Redesigning a minibinder against a Vibrio SmpA/OmlA lipoprotein

The binder covers an exposed strand edge, the hydrophobic side chains beside it, and a nearby helix and loop on its target, a Vibrio lipoprotein SmpA/OmlA domain-containing protein. Every structure and outcome here comes from prediction, with no binding measured.

Target sequence: MKKIILLPALATIALSGCTSPAVQAQNAFARDLAEITNVKQAADILGMPTGKRTLLGKDVYTWQSSRNSQAIKFGFNDFGNLRPESQIINVRCKVELITVENSLDVESRTYDGSVDGCQTYISLLNNFYYSNHPAEDPRKDLATYTDDDFDPDFDW

Starting binder, 89 residues: SPEFSPEVRKAIEIALNLLLEQYGIDEDVDVDYDDNTVTIKVGDDYEIKVVQEDDDDDDDDEDYLRMYFLDKNGNVIDEIPIFIDLDDD

Modelled complex:
């Protein structure tokens, strides 16, 4: 009962039911990643691949990151009061693109990692998605108010 | 709400204050408790959601929450796992 996660659906996401923020972020990540069609394009967005291997005549390009992040652990002190303790956790993300044989064209896309671990890649891909879908970008309404503060050579 | 015990609600309040302090936010908040979700509206620009999660991978007795810091578009800016050890072994 308390272990069942039920989140009201956000108006901006067309889903078959209520979803948590993590599931919403993962769905957006998958949507944005699907817009990548070529490894050179992916390198322009995500940076240089951290690895490459060949499997059955197809190249597999890997982006991998790892960083320390924070968690909070609560316990009781000697007086019976809740006490927070900051904990360092390691969060990771791996994105893999599999190409068509002898090509940079992407045929398969996978990722593995928590939302926190993938946060940098999620942000980069989200910006890429909205650059291709400006009418869907809710951030563009806010950016219009502050357009004078941006580099004029920078396009969204 | 029967989904969040008083100890868990207190932990959520402490964690919320730490997050707001970390981001330098000095705005009034509007807290809404649902069955297994806490939604905290932070001014007009941000929202914080605390979700109780079930850890099905292990027989772990720890209560497990995630606090998500969201922009006004619903994008996750930050994610903070919260572990609450209510059972002393």
């Amino acid at each position: 009962m308390k272990k069942i996660i039920l989140l009201p659906a956000l108006a901006t996401i067309a889903l078959s039911g209520c979803t948590s923020p993590a599931v919403q972020a993962q769905n957006a990540f998958a949507r944005d990643l699907a817009e990548i069609t070529n490894v050179k394009q992916a390198a322009d967005i995500l940076g240089m691949p951290t690895g490459k291997r060949t499997l059955l005549g197809k190249d597999v390009y890997t982006w991998q990151s790892s960083r320390n992040s924070q968690a909070i652990k609560f316990g009781f002190n000697d007086f019976g009061n809740l006490r927070p303790e900051s904990q360092i956790i390691n969060v990771r993300c791996k994105v893999e693109l599999i190409t068509v044989e002898n090509s940079l064209d992407v045929e398969s896309r996978t990722y593995d990692g928590s939302v926190d671990g993938c946060q940098t890649y999620i942000s980069l891909l989200n910006n890429f998605y909205y650059s291709n879908h400006p009418a869907e970008d809710p951030r563009k309404d806010l950016a219009t108010y502050t357009d004078d503060d941006f580099d004029p050579d920078f396009d969204w | 709400s029967p989904e969040f015990s008083p100890e868990v609600r207190k932990a959520i309040e402490i964690a919320l204050n730490l997050l707001l302090e970390q981001y330098g936010i000095d705005e009034d908040v509007d807290v809404d408790y649902d069955d297994n979700t806490v939604t905290i509206k932070v001014g007009d620009d941000y929202e914080i959601k605390v979700v109780q999660e079930d850890d099905d991978d292990d027989d772990d007795d720890e209560d497990y929450l995630r606090m998500y810091f969201l922009d006004k578009n619903g994008n996750v800016i930050d994610e903070i796992p919260i572990f609450i050890d209510l059972d002393d072994d």

Initially, the binder's fifth strand pairs with the backbone of target I72 and F74, its helix lies against target F74, L82 and P84, and its sheet meets target P21. Each mutant is built on the current lead, the best design so far, and compared with it. Swaps always refer to binder residues.

Mutant 1. D78E/P81V changes an acid near target D116 and a proline that rests on target A71 and I89 while pairing with I72. The combination is disfavored by the calculation, and no reliable pose emerges. Proline's ring may help shape the pairing strand, though either swap could be responsible.

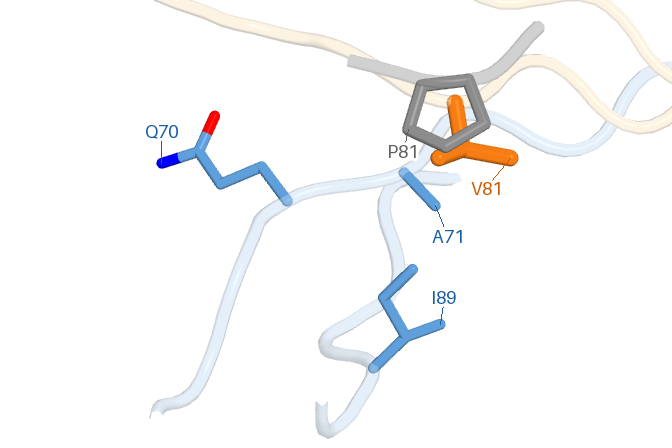
P81V beside target Q70, A71 and I89, with the old side chain gray, the new one orange and target residues blue. Only one of the repeated predictions is pictured each time, with dashes for its possible hydrogen bonds; some don't hold up in repeat predictions, and the text doesn't count them.

Mutant 2. In N36V/E79A/I82Y, N36 has no lasting target contact, E79 hydrogen-bonds to the backbone of target D116, and I82 touches target F74. This set is computed to be strongly unfavorable, and its placement is uncertain. Tyrosine may crowd F74, and alanine cannot form side-chain hydrogen bonds.

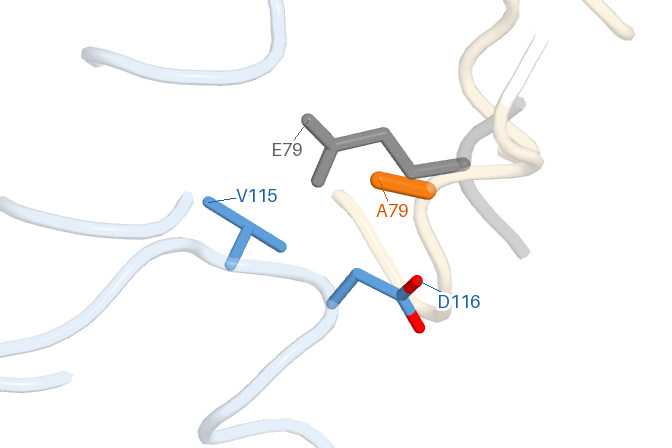
E79A, overlaid on the earlier pose, with target V115 and D116.

Mutant 3. A15P/Q52K replaces a helix alanine grazing target I72 and F74 and a glutamine without steady target contact. The calculation strongly disfavors it and finds no dependable pose. Proline lacks the amide hydrogen that helical bonding needs, so a distorted helix is plausible.

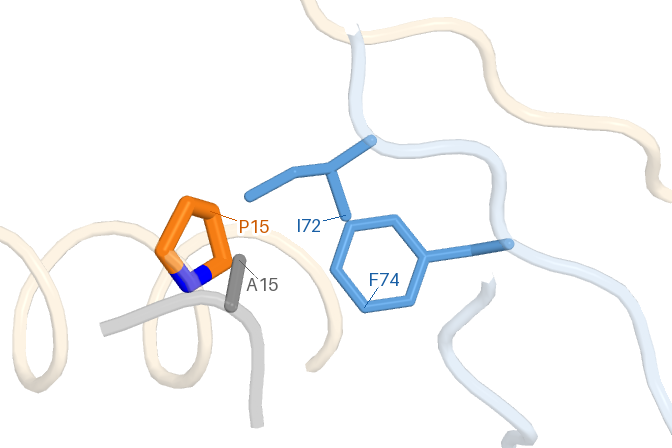
A15P near target I72 and F74.

Mutant 4. N36L/N75S/I84V alters two loop residues lacking stable target contacts, plus I84, which leans on target F74. The result is computed to be unfavorable, with no trustworthy pose. Valine is one carbon smaller and may cover the ring less well.

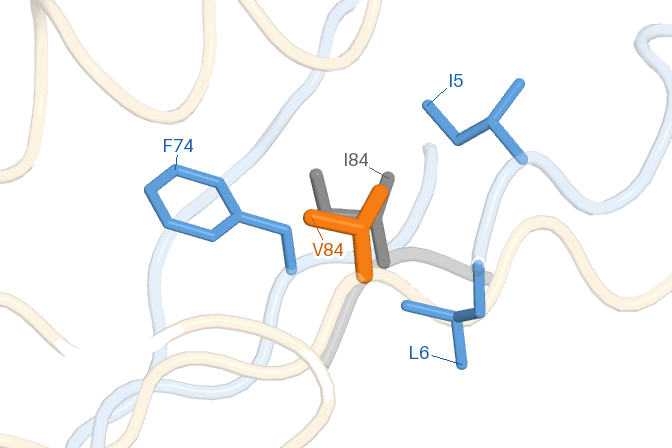
I84V with target I5, L6 and F74.

Mutant 5. E53Y/P81L changes a loop residue with no regular target partner and the proline against target A71 and I89. It is disfavored by the calculation, and the docking is unresolved. Suspicion again falls on losing proline, although E53Y could contribute.

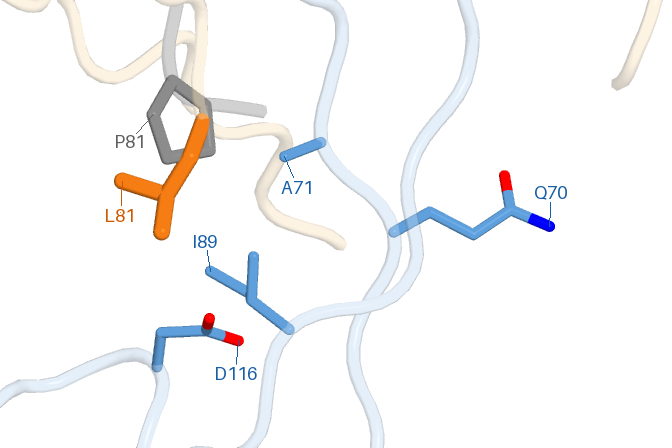
P81L with target Q70, A71, I89 and D116.

Mutant 6. Y68S/I82V shrinks the tyrosine covering target P21 and A22 and an isoleucine on target F74. The pair is computed to be very unfavorable. No pose is convincing, perhaps because two separate patches lose nonpolar cover at once.

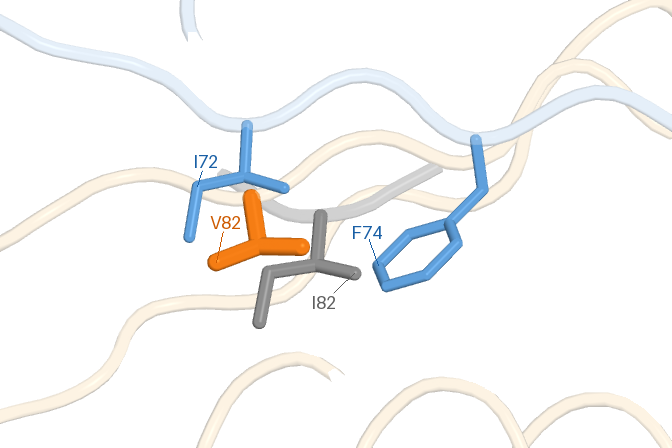
I82V beside target I72 and F74.

Mutant 7. D85F/L86I edits the end of the pairing strand, where D85 bonds to the backbone of target F74 and L86 contacts target F76. The calculation disfavors this mutant and cannot place it reliably. The reason is unclear, though isoleucine's earlier branch point may suit F76 less well.

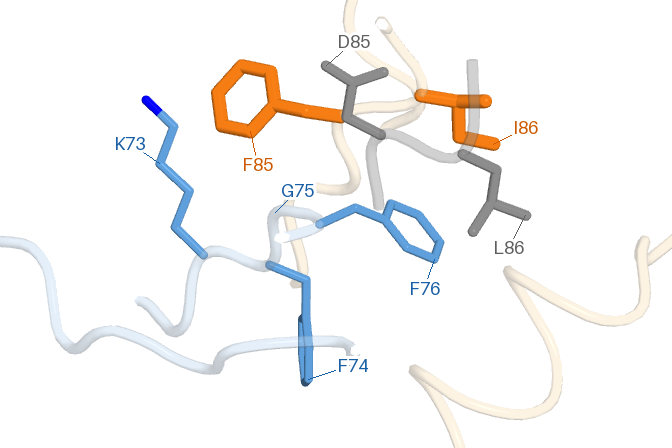
D85F and L86I along target K73, F74, G75 and F76.

Mutant 8. In L18M/I77R, the leucine only brushes target I72 and P84, while I77 makes a backbone hydrogen bond to target Q119. The pair is favored by the calculation and becomes the current lead. M18 settles on target P84 and R77 keeps the bond; binder L19 now reaches target I72, and binder E79 bonds to the target V115 backbone. Flexible methionine may seat the helix better, but arginine could share the credit.

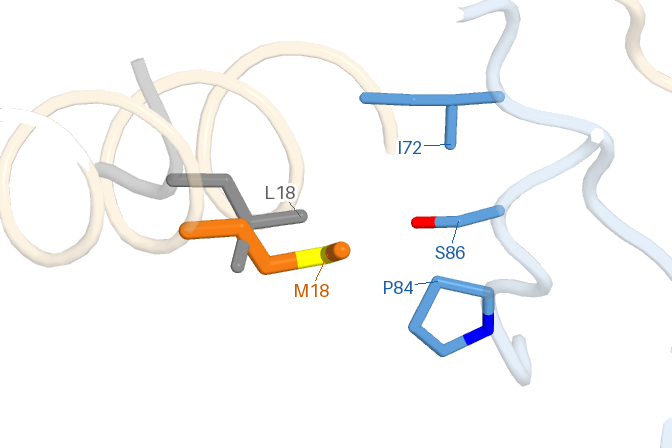
L18M near target I72, P84 and S86.

Mutant 9. L19N/E79D/I84T changes residues touching target I72, the target V115–D116 backbone and target F74, respectively. It is computed to be highly unfavorable, leaving no credible pose. Burying polar groups against I72 and F74 is probably costly, and aspartate has less reach than glutamate.

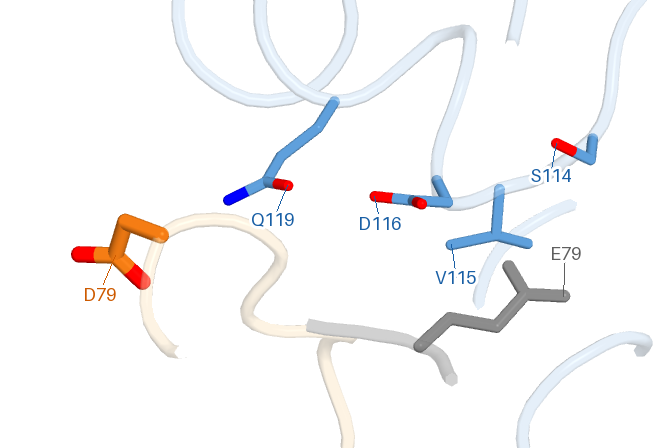
E79D, overlaid on the earlier pose, with target S114, V115, D116 and Q119.

Mutant 10. A15L/F83N replaces an alanine now against target F74 and a phenylalanine lying on target A71 and K73. The change is computed to be about neutral, so the current lead stays. In a shifted pose, L15 touches target I72 and F74, while binder L19 leaves I72. N83 loses the packing but retains the backbone bonds to target I72 and F74, suggesting that the ring is dispensable.

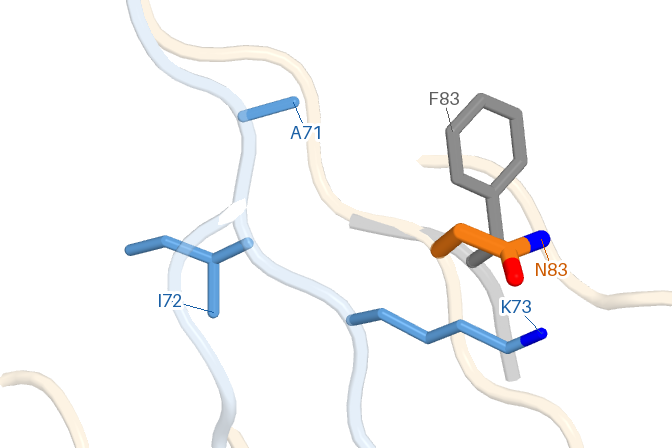
F83N beside target A71, I72 and K73.

Mutant 11. Y68K/D89N swaps the tyrosine on target P21 and A22 and a terminal aspartate with no persistent target contact. It is heavily disfavored by the calculation, with no clear pose. Like serine, lysine lacks the flat ring that probably suits P21.

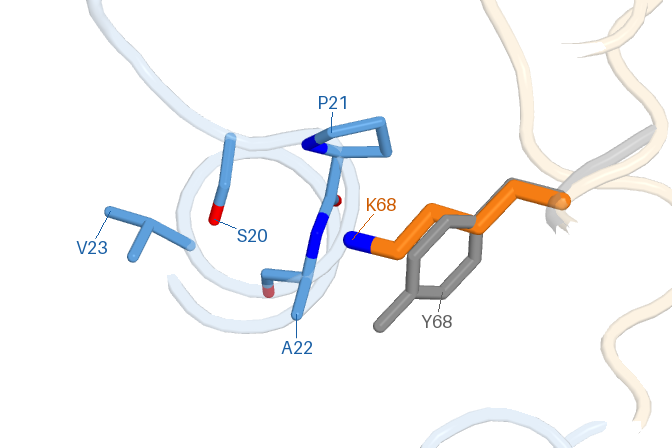
Y68K, overlaid on the earlier pose, with target S20, P21, A22 and V23.

Mutant 12. M18H/P81L/F83L changes the residues on target P84, A71/I89 and A71/K73, respectively. The trio is computed to be unfavorable. Strand pairing survives, and L81 adds a backbone bond to target Q70 but loses I89. H18 moves from target P84 to I72, L83 gives up target A71, and binder A15 and L19 lose their contacts. Thinner hydrophobic packing may explain the result.

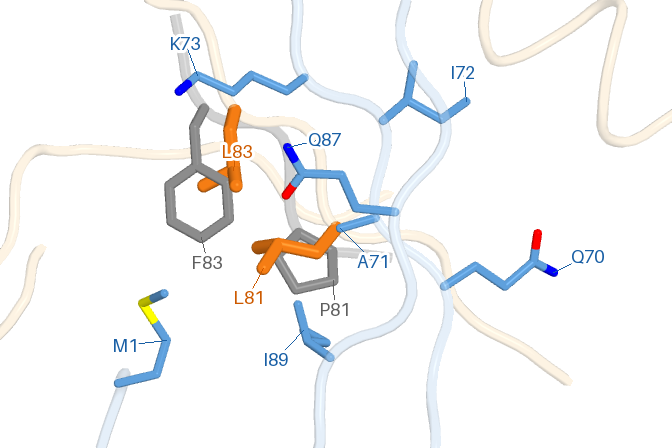
F83L and P81L with target Q70, A71, I72, K73 and I89.

Mutant 13. I14Y/F83N replaces a helix isoleucine against target F74 and P84 and the ring on target A71 and K73. The calculation disfavors it sharply, and the pose is indeterminate. Since F83N was tolerated in mutant 10, crowding by tyrosine is the likelier cause.

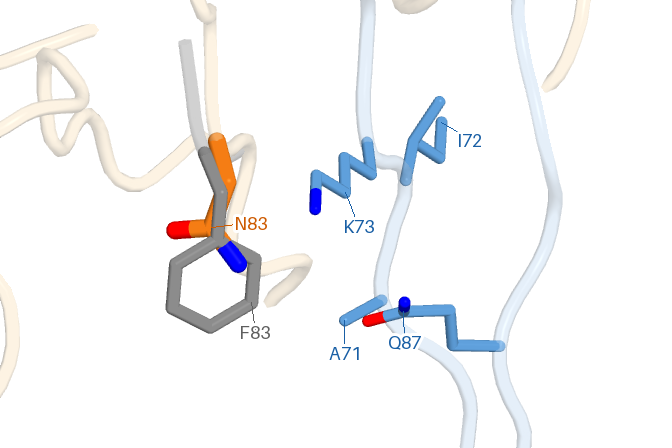
F83N with target A71, I72, K73 and Q87.

Mutant 14. N73Y/F83D changes a loop asparagine touching target P138 and, again, the ring on target A71 and K73. Computed to be favorable, it becomes the current lead. Y73 spreads over target P138, R139, L142 and Y145, while D83 preserves the strand pairing and lies against target K73. Both broader packing and an acid beside lysine could help, although no salt bridge is seen.

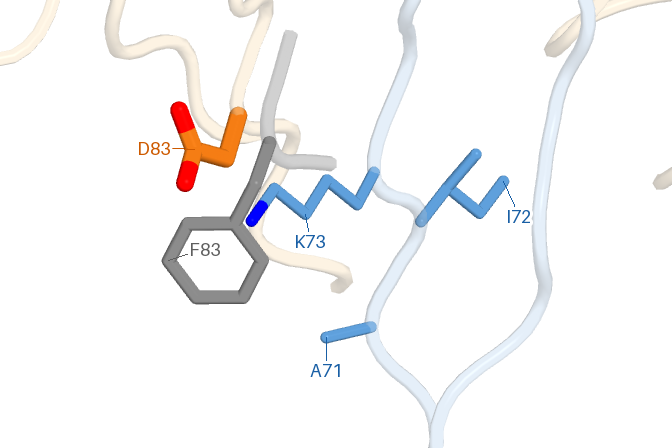
F83D beside target A71, I72 and K73.

Mutant 15. Y23F/V76W/R77F alters Y23 on target W156, V76 on target P21 and V115, and R77, which touches target F150 and F154 and bonds to Q119. The set is disfavored by the calculation. The pose moves: W76 keeps valine's partners and F77 the backbone bond, but the packing on all three target aromatics is lost from positions 23 and 77. That loss may be the cost.

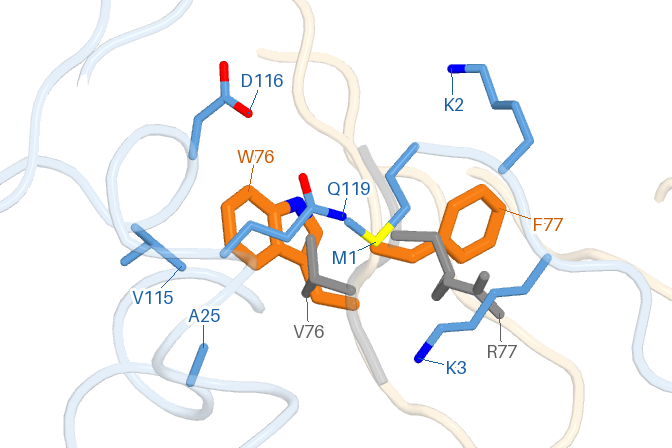
V76W and R77F with target A25, V115, D116 and Q119.

Mutant 16. E79T/I82M changes the glutamate bonded to the target D116 backbone and the isoleucine on target F74. The outcome is computed to be unfavorable. The binder shifts, yet both new residues keep those partners, and binder R66 gains a salt bridge to target D116. These contacts do not explain the decline.

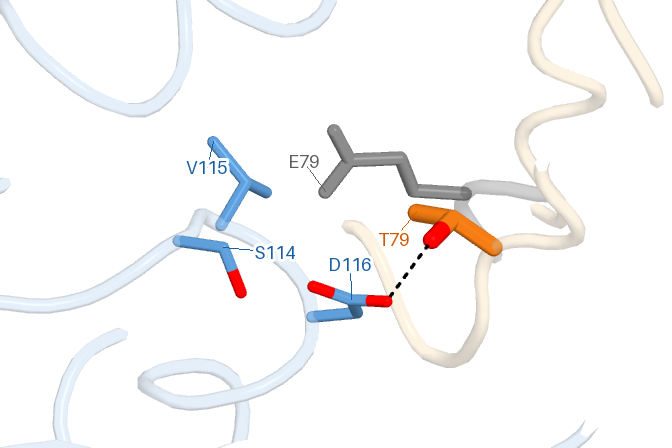
E79T near target S114, V115 and D116.

Mutant 17. In E7P/D54K/D78K, E7 skims target F76 and L82, D54 has no steady target contact, and D78 sits near the like-charged target D116. This mutant is favored by the calculation and becomes the current lead. P7 and K54 add no contacts, but K78 and binder I25 meet target W156, and binder I14 reaches target L82; binder R77 loses its bond to target Q119. Relieving acid–acid repulsion may help, though K78 now sits near positive target R67.

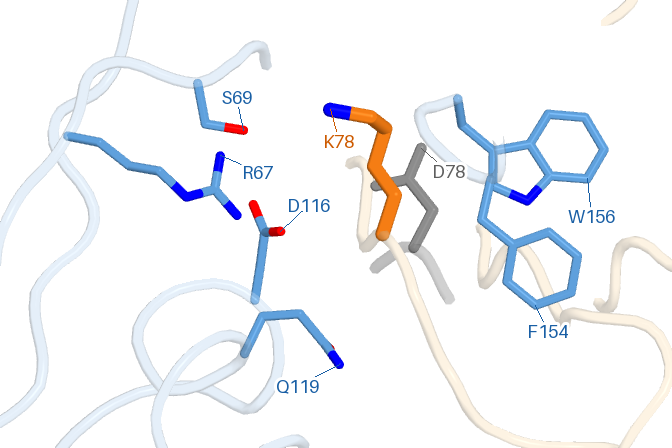
D78K with target R67, S69, D116 and W156.

Mutant 18. V51I/E79V replaces a valine just reaching target P21 and the glutamate on target D116. The calculation neither favors nor disfavors it, and the current lead stands. I51 packs against P21, and V79 touches D116 with a backbone hydrogen bond. Lost contacts, from binder I14 to target L82 and binder V76 to target Q119, may offset any gain.

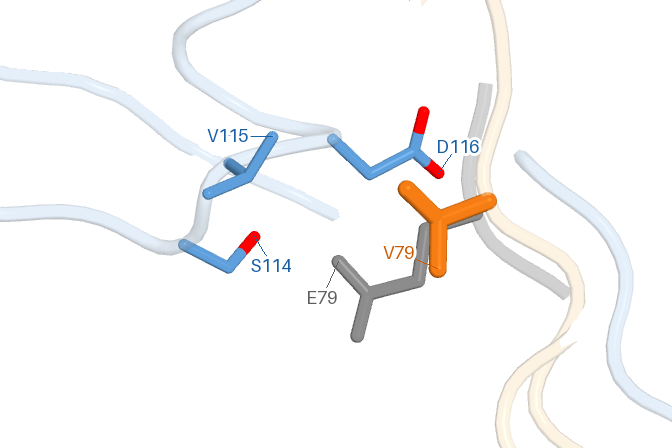
E79V beside target S114, V115 and D116.

The best design is mutant 17, carrying E7P/L18M/D54K/N73Y/I77R/D78K/F83D. The calculation strongly favors it over the start and models its interface with confidence.

Final binder: SPEFSPPVRKAIEIALNMLLEQYGIDEDVDVDYDDNTVTIKVGDDYEIKVVQEKDDDDDDDEDYLRMYFLDKYGNVRKEIPIDIDLDDD

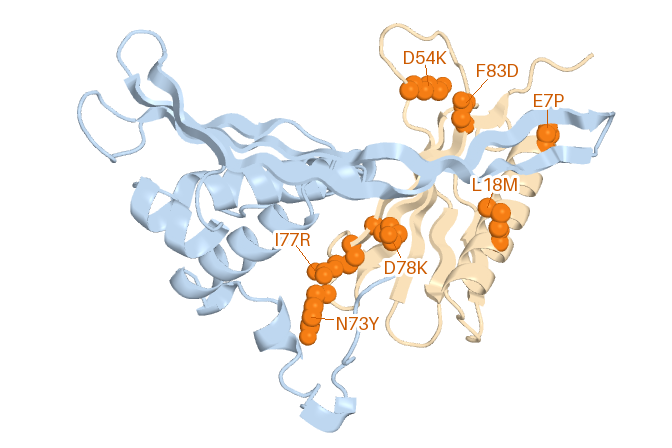
The final complex, with the target pale blue, the binder pale orange and side chains that differ from the start as orange spheres.

The predictions favor a binder strand paired with target I72 and F74 through positions 81, 83 and 85, with hydrophobic support alongside: binder I14, M18, L19, I82 and I84 over target I72, F74 and P84, and L86 on target F76. They favor keeping proline at binder position 81 and tyrosine at 68, against target P21. Binder position 83 accepts aspartate beside target K73, and position 79 can hold target D116 without an acid. Tyrosine at binder position 73 near target R139, and long basic side chains at 77 and 78 against target W156, accompany predicted gains.

Because every mutant combines swaps, these assignments remain inferences. The calculations argue against proline in the middle of the binder helix, loss of the ring at position 68, and polar, smaller or much bulkier replacements for the isoleucines around target F74.